Mutating an antibody Fv against a Chloroflexota nucleotidyltransferase domain

The target is a nucleotidyltransferase domain-containing protein from Chloroflexota, and the sequence used here may be a single domain of it.

Target sequence: MTISEETLQSIVQRIVKEFKPQKIILFGSYARGEAKSSSDLDLVIIKDSNLPRTQRYAQVRRLFWGMGIPMDILVYTPQEFERYQSVPGSFTYTVTREGRVLYG

The site spans helices, strands and loops. It offers hydrophobic and aromatic side chains, including Phe27, Tyr57, Leu74, Tyr76, Tyr84 and Phe91, along with the basic Arg32, Lys36, Arg53 and Arg83 and the acidic Asp72 and Glu98. The binder is an antibody Fv.

Starting design: VH: QVQLQESGPGLVKPSETLSLTCTVSGYSITLSPYWNWIRQPFGKGLEWMGYIRVDGSTDFNPSLKNRVTISRDTSKNQFSLKLSSVTAADTAVYYCARLRLTGSLDYWGQGTTVTVSS VL: DIQMTQSPSSLSASVGDRVTITCRASQDIDEYLNWYQQKPGKAPKLLIYYTGILQSGVPSRFSGSGSGTDYTFTISSLQPEDIATYFCQQGLLFALTFGGGTKLEIK

Binder residues carry the prefix H: for the heavy chain or L: for the light chain, and residues without a prefix belong to the target. Numbering is sequential along each chain and follows no antibody scheme. All structures and binding changes are computed rather than measured, and reflect how a structure prediction model rates each variant's interface. Each trial makes one mutation in the parent, meaning the best design so far.

Trial 1 makes L:Gly52→Asn in CDR-L2, and the variant is predicted to bind worse. The glycine only grazes Thr54. With asparagine the complex cannot be modelled reliably, so there are no new contacts to compare. There may be little room for a side chain, or the loop may need glycine's backbone freedom. The starting design remains the parent.

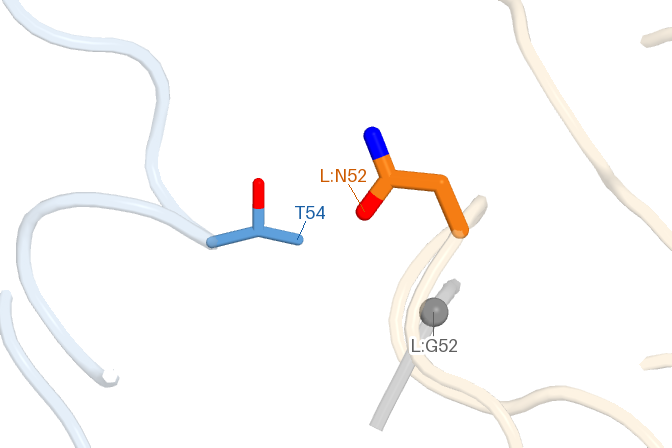
L:Gly52→Asn beside Thr54, with the old residue in gray, the new side chain in orange and the target in blue. In every panel, a dashed line is a polar contact in that particular model; only those that persist from model to model count as bonds in the text.

Trial 2, L:Ile53→Phe in the same loop, is predicted to be helpful. Isoleucine rests against Tyr57, whereas phenylalanine keeps that contact and also reaches Arg53 and Thr54. The larger, flat ring probably covers more of this helical surface than the branched side chain can. The variant becomes the parent.

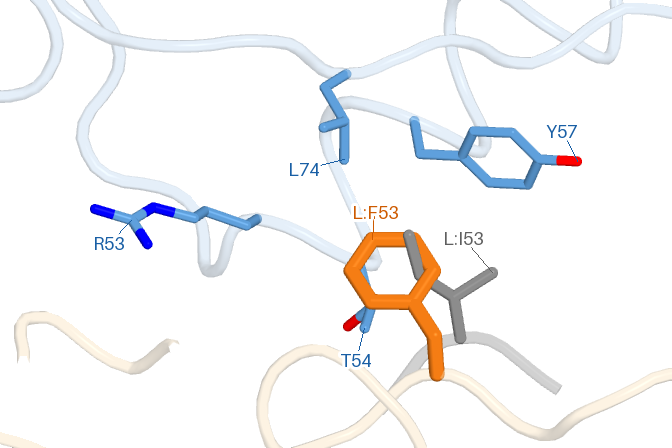
L:Ile53→Phe with the target's Arg53, Thr54, Tyr57 and Leu74.

In trial 3, L:Leu92→Glu in CDR-L3, predicted affinity falls sharply. Leucine lies against Tyr84, while the glutamate variant has no trustworthy placement on the target. A likely reason is that a carboxylate is costly to remove from water and makes a poor substitute for a hydrocarbon next to an aromatic ring. The mutation is discarded.

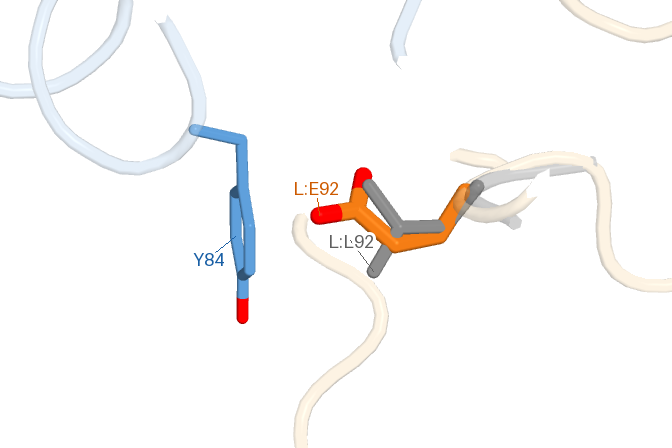
L:Leu92→Glu near Tyr84, with the variant laid onto the parent's pose.

Trial 4 introduces H:Pro33→Tyr in CDR-H1 and gives a better predicted binder. Neither residue makes a consistent target contact in this comparison, and elsewhere a backbone hydrogen bond between L:Asp28 and Tyr84 disappears. The contacts therefore do not explain the gain, although removing proline's rigid ring might let the loop settle differently. H:Tyr33 is carried forward alongside L:Phe53.

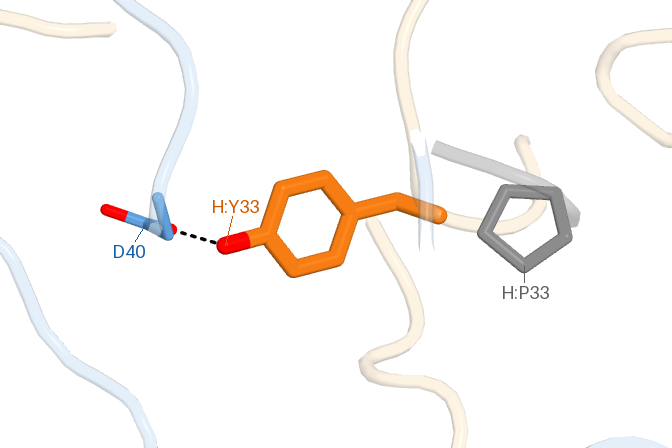
H:Pro33→Tyr shown with the target's Asp40.

Trial 5, H:Leu31→Ile in CDR-H1, leaves predicted affinity about the same. Both isomers form a backbone hydrogen bond with Arg32 and lean on Lys36. A main-chain bond need not depend on where the side chain branches, which may explain the tolerance. The backbone bond between L:Asp28 and Tyr84 returns without evident benefit, and the parent keeps leucine.

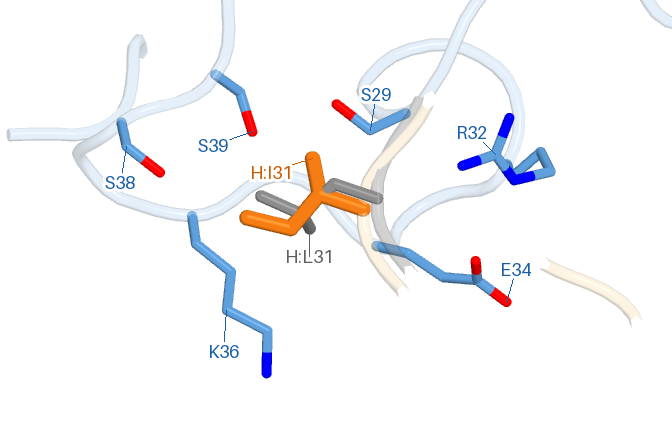
H:Leu31→Ile among Ser29, Arg32, Glu34, Lys36, Ser38 and Ser39.

With L:Leu92→Phe in trial 6, predicted affinity rises. Like leucine, phenylalanine sits against Tyr84. Around it, L:Asp28 gains a hydrogen bond to Tyr84 and L:Leu93 comes into contact with Gly89. Taken with the glutamate result, this suggests that the position suits a nonpolar side chain, and that a ring may both fit Tyr84 better and help seat its neighbors. L:Phe92 joins the parent.

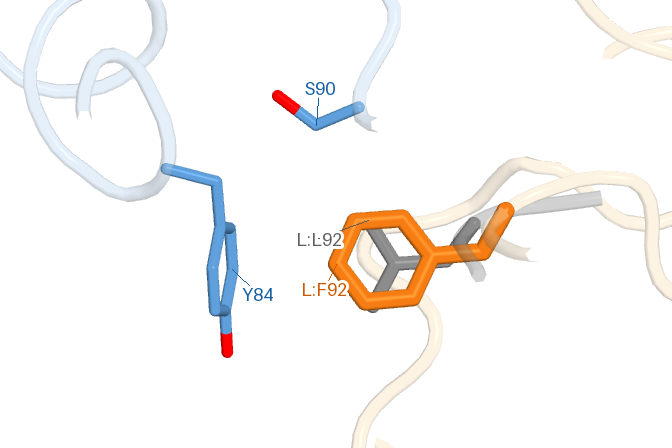
L:Leu92→Phe with Tyr84 and Ser90.

Trial 7 makes L:Phe94→Pro in CDR-L3, which is predicted to be harmless but brings no clear gain. In the parent, this phenylalanine has no lasting contact with the target. Proline just brushes Gly89, and L:Leu93 picks up a contact with Ser90. Since such different residues perform alike, the position probably contributes little. The parent is unchanged.

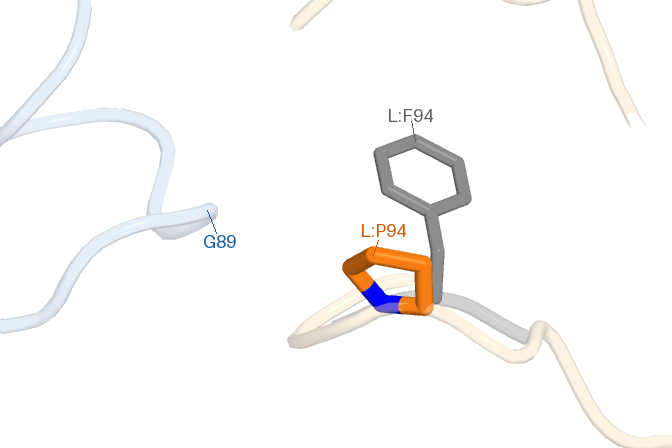
L:Phe94→Pro beside Gly89.

In trial 8, H:Thr102→Gln in CDR-H3 is predicted to bind about as well as the parent. Glutamine preserves threonine's packing against Leu74 and Phe91 and adds a hydrogen bond to Asp72, while H:Ser32 loses its bond to the backbone of Ser29. A new hydrogen bond is not automatically a gain, because it replaces bonds to water and restrains a flexible side chain. Threonine stays.

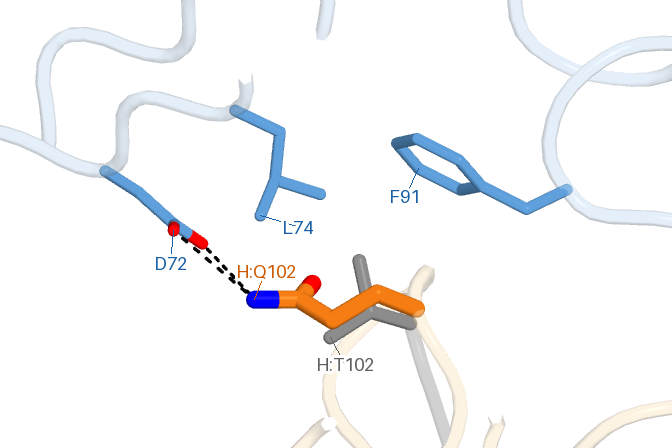
H:Thr102→Gln with Asp72, Leu74 and Phe91.

Trial 9, H:Leu101→Val in CDR-H3, yields a poorer predicted binder. Valine still meets leucine's partners, Phe27 and Phe91, but it is a carbon shorter and may fill the space beside those rings less snugly. The salt bridge from L:Glu31 to Arg53 is also lost, so part of the cost could arise elsewhere in the interface. Leucine is retained.

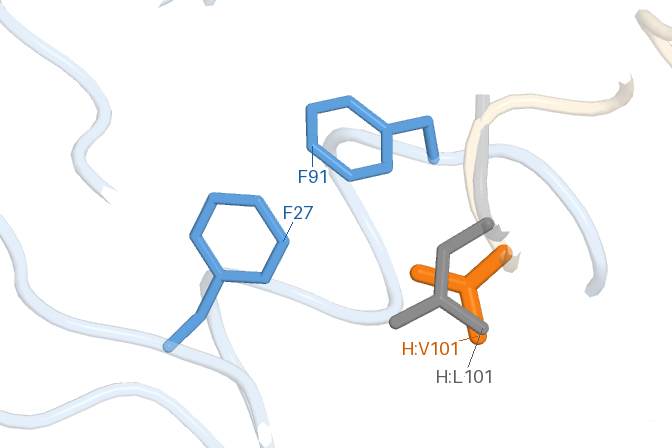
H:Leu101→Val with Phe27 and Phe91.

Trial 10 makes L:Tyr32→Trp in CDR-L1, and the result is predicted to bind far worse. Tyrosine hydrogen-bonds to Tyr76 and presses against Phe91. Tryptophan contacts Phe91 and Leu74 but gives up the hydrogen bond. In addition, H:Leu101 loses its packing with Phe91, and H:Ser32 its bond to Ser29. The bulkier ring appears to sacrifice a well-placed polar contact and disturb the fit around Phe91, and it is not kept.

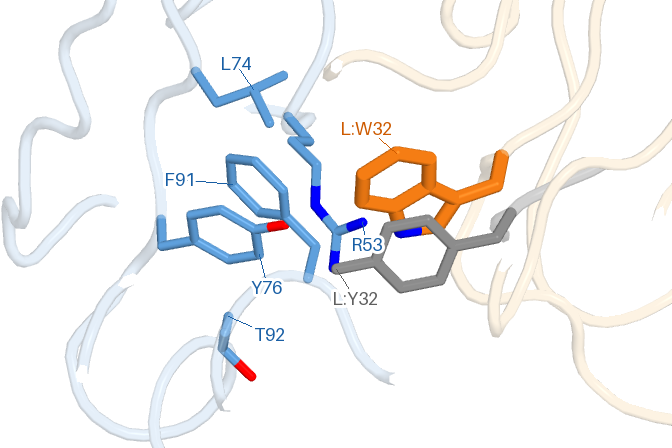
L:Tyr32→Trp among Arg53, Leu74, Tyr76, Phe91 and Thr92.

Trial 11 puts a smaller residue at the same position, L:Tyr32→Ile, and is predicted to be very harmful. The hydrogen bond to Tyr76 is again absent, contact with Phe91 dwindles to a light touch, and H:Ser32 again loses its bond to Ser29. With both a larger and a smaller hydrophobic residue faring badly, tyrosine's combination of ring and hydroxyl seems to be what matters. The parent keeps it.

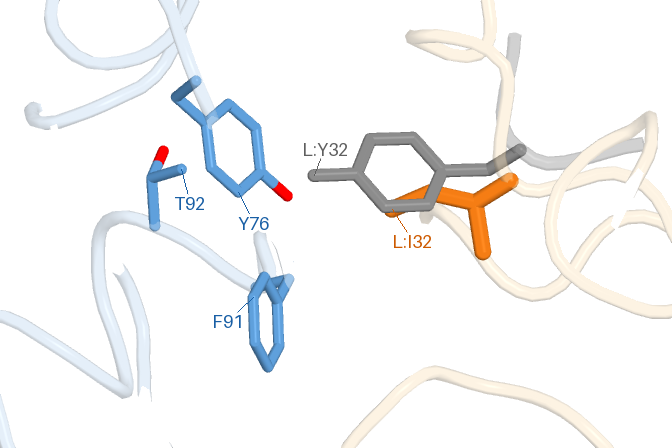
L:Tyr32→Ile with Tyr76, Phe91 and Thr92.

After H:Tyr33→Trp in trial 12, predicted affinity falls steeply. In the current parent, this CDR-H1 tyrosine forms a hydrogen bond to Asp40, which was not a consistent contact when it was introduced. Tryptophan lacks that bond and lies against Gly28 and Arg32 instead. The new packing apparently cannot make up for the lost hydroxyl or the need to accommodate a wider ring. Tyrosine remains.

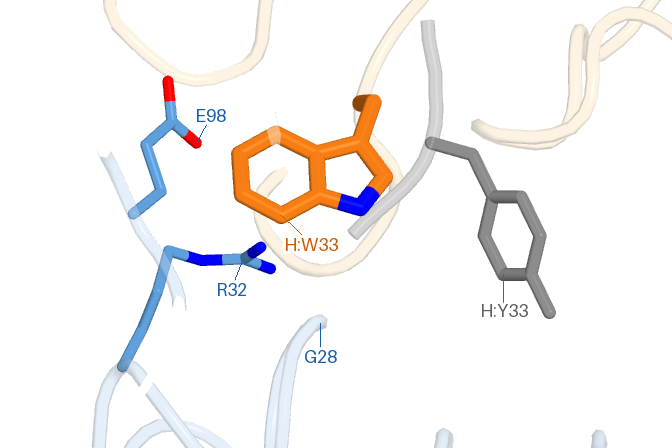
H:Tyr33→Trp with Gly28, Arg32 and Glu98, the parent laid onto the variant's pose.

Trial 13, L:Asp28→Glu in CDR-L1, gives a much poorer predicted binder. Aspartate forms a salt bridge with Arg83 while both hydrogen-bonding to Tyr84 and resting against it. Glutamate retains only the salt bridge, and L:Phe53 also loses its contact with Arg53. The charge is the same, so the extra methylene probably spoils a fit that serves Arg83 and Tyr84 together. The parent keeps aspartate.

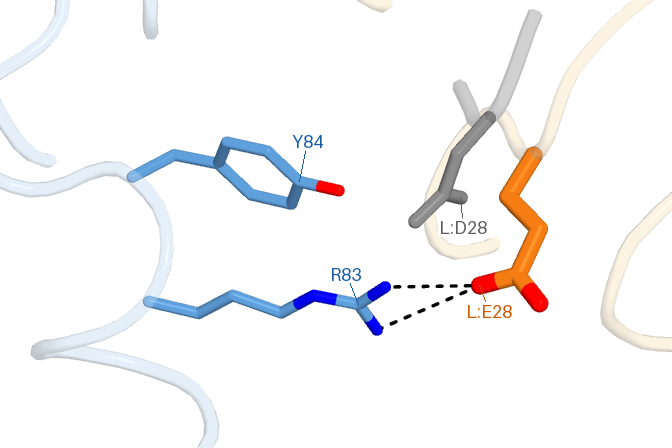
L:Asp28→Glu with Arg83 and Tyr84.

In trial 14, H:Thr102→Glu is predicted to be strongly harmful. Packing against Leu74 and Phe91 persists. Elsewhere H:Leu31 gains contact with Ser29, L:Glu31 gains packing against Arg53, and H:Ser32 loses its bond to Ser29, none of which readily explains so large a drop. The similarly sized glutamine was tolerated in this same parent, which points to charge: a carboxylate would sit beside hydrophobic residues and possibly near the acidic Asp72. The mutation is dropped.

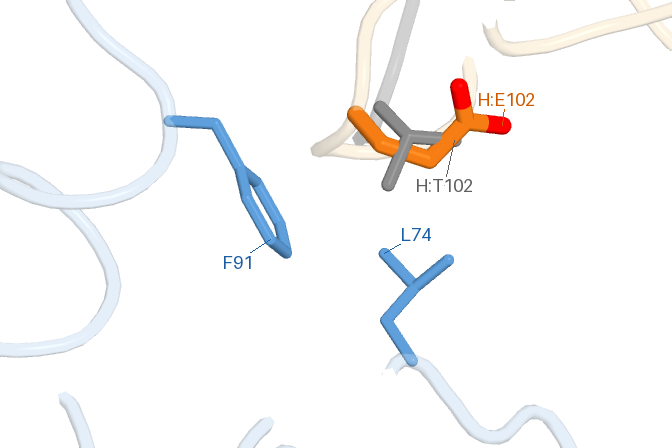
H:Thr102→Glu with Leu74 and Phe91.

Trial 15 makes L:Tyr50→Arg in CDR-L2, and the variant is predicted to bind better. Tyrosine hydrogen-bonds to Arg53 and Tyr76 and lies against both, as well as Leu74. Arginine keeps only the Leu74 contact. Elsewhere L:Glu31 gains packing against Arg53 and L:Leu93 against Ser90, while H:Ser32 loses its bond to Ser29.

The arginine's own contacts do not account for the improvement. It may come from the adjustments elsewhere or from longer-range attraction to Asp72, though no salt bridge appears there. L:Arg50 enters the parent.

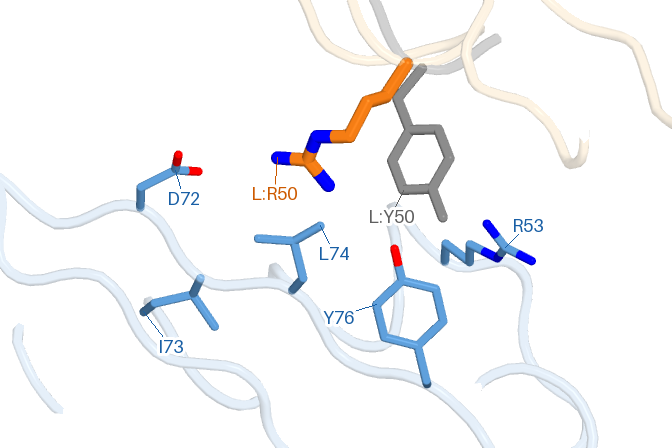
L:Tyr50→Arg among Arg53, Asp72, Ile73, Leu74 and Tyr76.

Trial 16 repeats H:Leu31→Ile in the new parent, and predicted binding is essentially unchanged. Isoleucine again reproduces leucine's backbone hydrogen bond with Arg32 and its contact with Lys36. The two isomers seem interchangeable here in either background, and leucine stays.

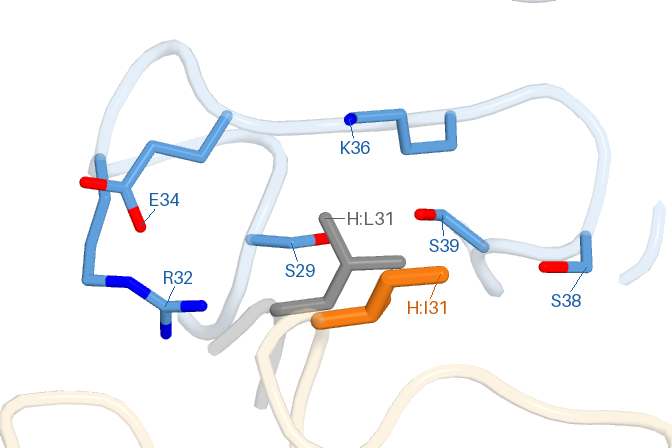
H:Leu31→Ile shown with Ser29, Arg32, Glu34, Lys36, Ser38 and Ser39.

Trial 17 repeats H:Thr102→Gln, and predicted affinity falls a long way. Where threonine packs against Leu74 and Phe91, glutamine now only skims them and Asp72. L:Arg50 comes close to the like-charged Arg53, and L:Leu93 loses its contact with Ser90. This parent differs from that of trial 8 only by L:Tyr50→Arg, so the longer glutamine may be crowding that arginine toward a repulsive neighbor. A mutation that is neutral in one parent can be costly in another. Threonine is kept.

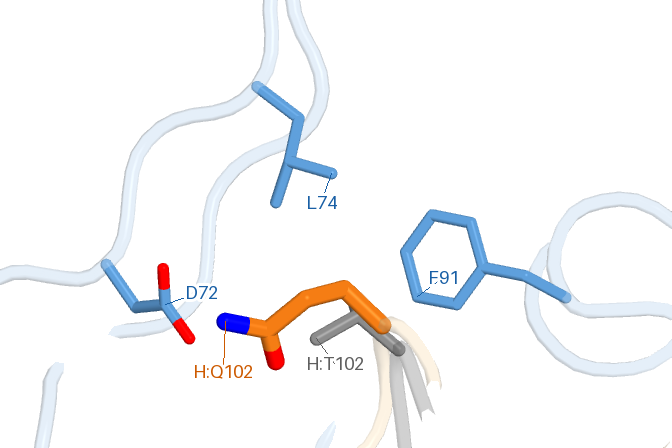
H:Thr102→Gln shown with Asp72, Leu74 and Phe91.

Trial 18, H:Ser32→Gly in CDR-H1, is predicted to be neutral. Serine and glycine both make only glancing contact with Arg32. The serine's hydrogen bond to Ser29 is already absent from this parent, so removing its side chain probably gives up little. The parent stands.

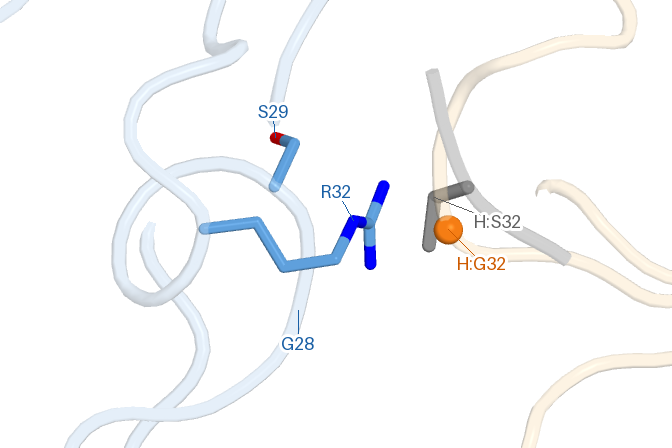
H:Ser32→Gly with Gly28, Ser29 and Arg32.

The best design overall is the one from trial 15, which carries H:Pro33→Tyr, L:Tyr50→Arg, L:Ile53→Phe and L:Leu92→Phe. It is predicted to bind far better than the starting design, and its interface is modelled with confidence.

Final design: VH: QVQLQESGPGLVKPSETLSLTCTVSGYSITLSYYWNWIRQPFGKGLEWMGYIRVDGSTDFNPSLKNRVTISRDTSKNQFSLKLSSVTAADTAVYYCARLRLTGSLDYWGQGTTVTVSS VL: DIQMTQSPSSLSASVGDRVTITCRASQDIDEYLNWYQQKPGKAPKLLIYRTGFLQSGVPSRFSGSGSGTDYTFTISSLQPEDIATYFCQQGFLFALTFGGGTKLEIK

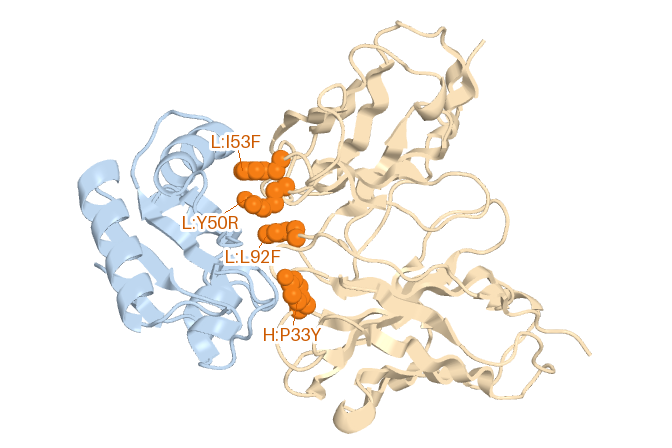
The whole final complex, with the target in pale blue, the binder in pale orange and the side chains that differ from the start as orange spheres.

Against this target, the predictions favor closely fitted side chains on the hydrophobic surface formed by Phe27, Leu74 and Phe91. H:Leu101 supplies nonpolar reach, H:Thr102 is small and uncharged, and L:Tyr32 sets a ring against Phe91 while hydrogen-bonding to Tyr76. Phenylalanine is preferred to the starting aliphatic residues at L:53, over Arg53, Thr54 and Tyr57, and at L:92, against Tyr84.

The favored design also meets the target's charges with opposite ones. The short L:Asp28 pairs with Arg83 and holds Tyr84. L:Asp30 and L:Glu31 pair with Arg53, and H:Arg53 with Glu98, although no trial mutates those residues. Tyrosine at H:33 and arginine at L:50 are preferred for less certain reasons, while H:31, H:32 and L:94 tolerate the substitutions tried.

The predictions argue against glutamate beside nonpolar surface at L:92 or H:102, tryptophan in place of the hydrogen-bonding tyrosines at L:32 and H:33, and isoleucine at L:32. They also disfavor lengthening L:Asp28, shortening H:Leu101, replacing L:Gly52 with asparagine, and placing glutamine at H:102 once L:Arg50 is present.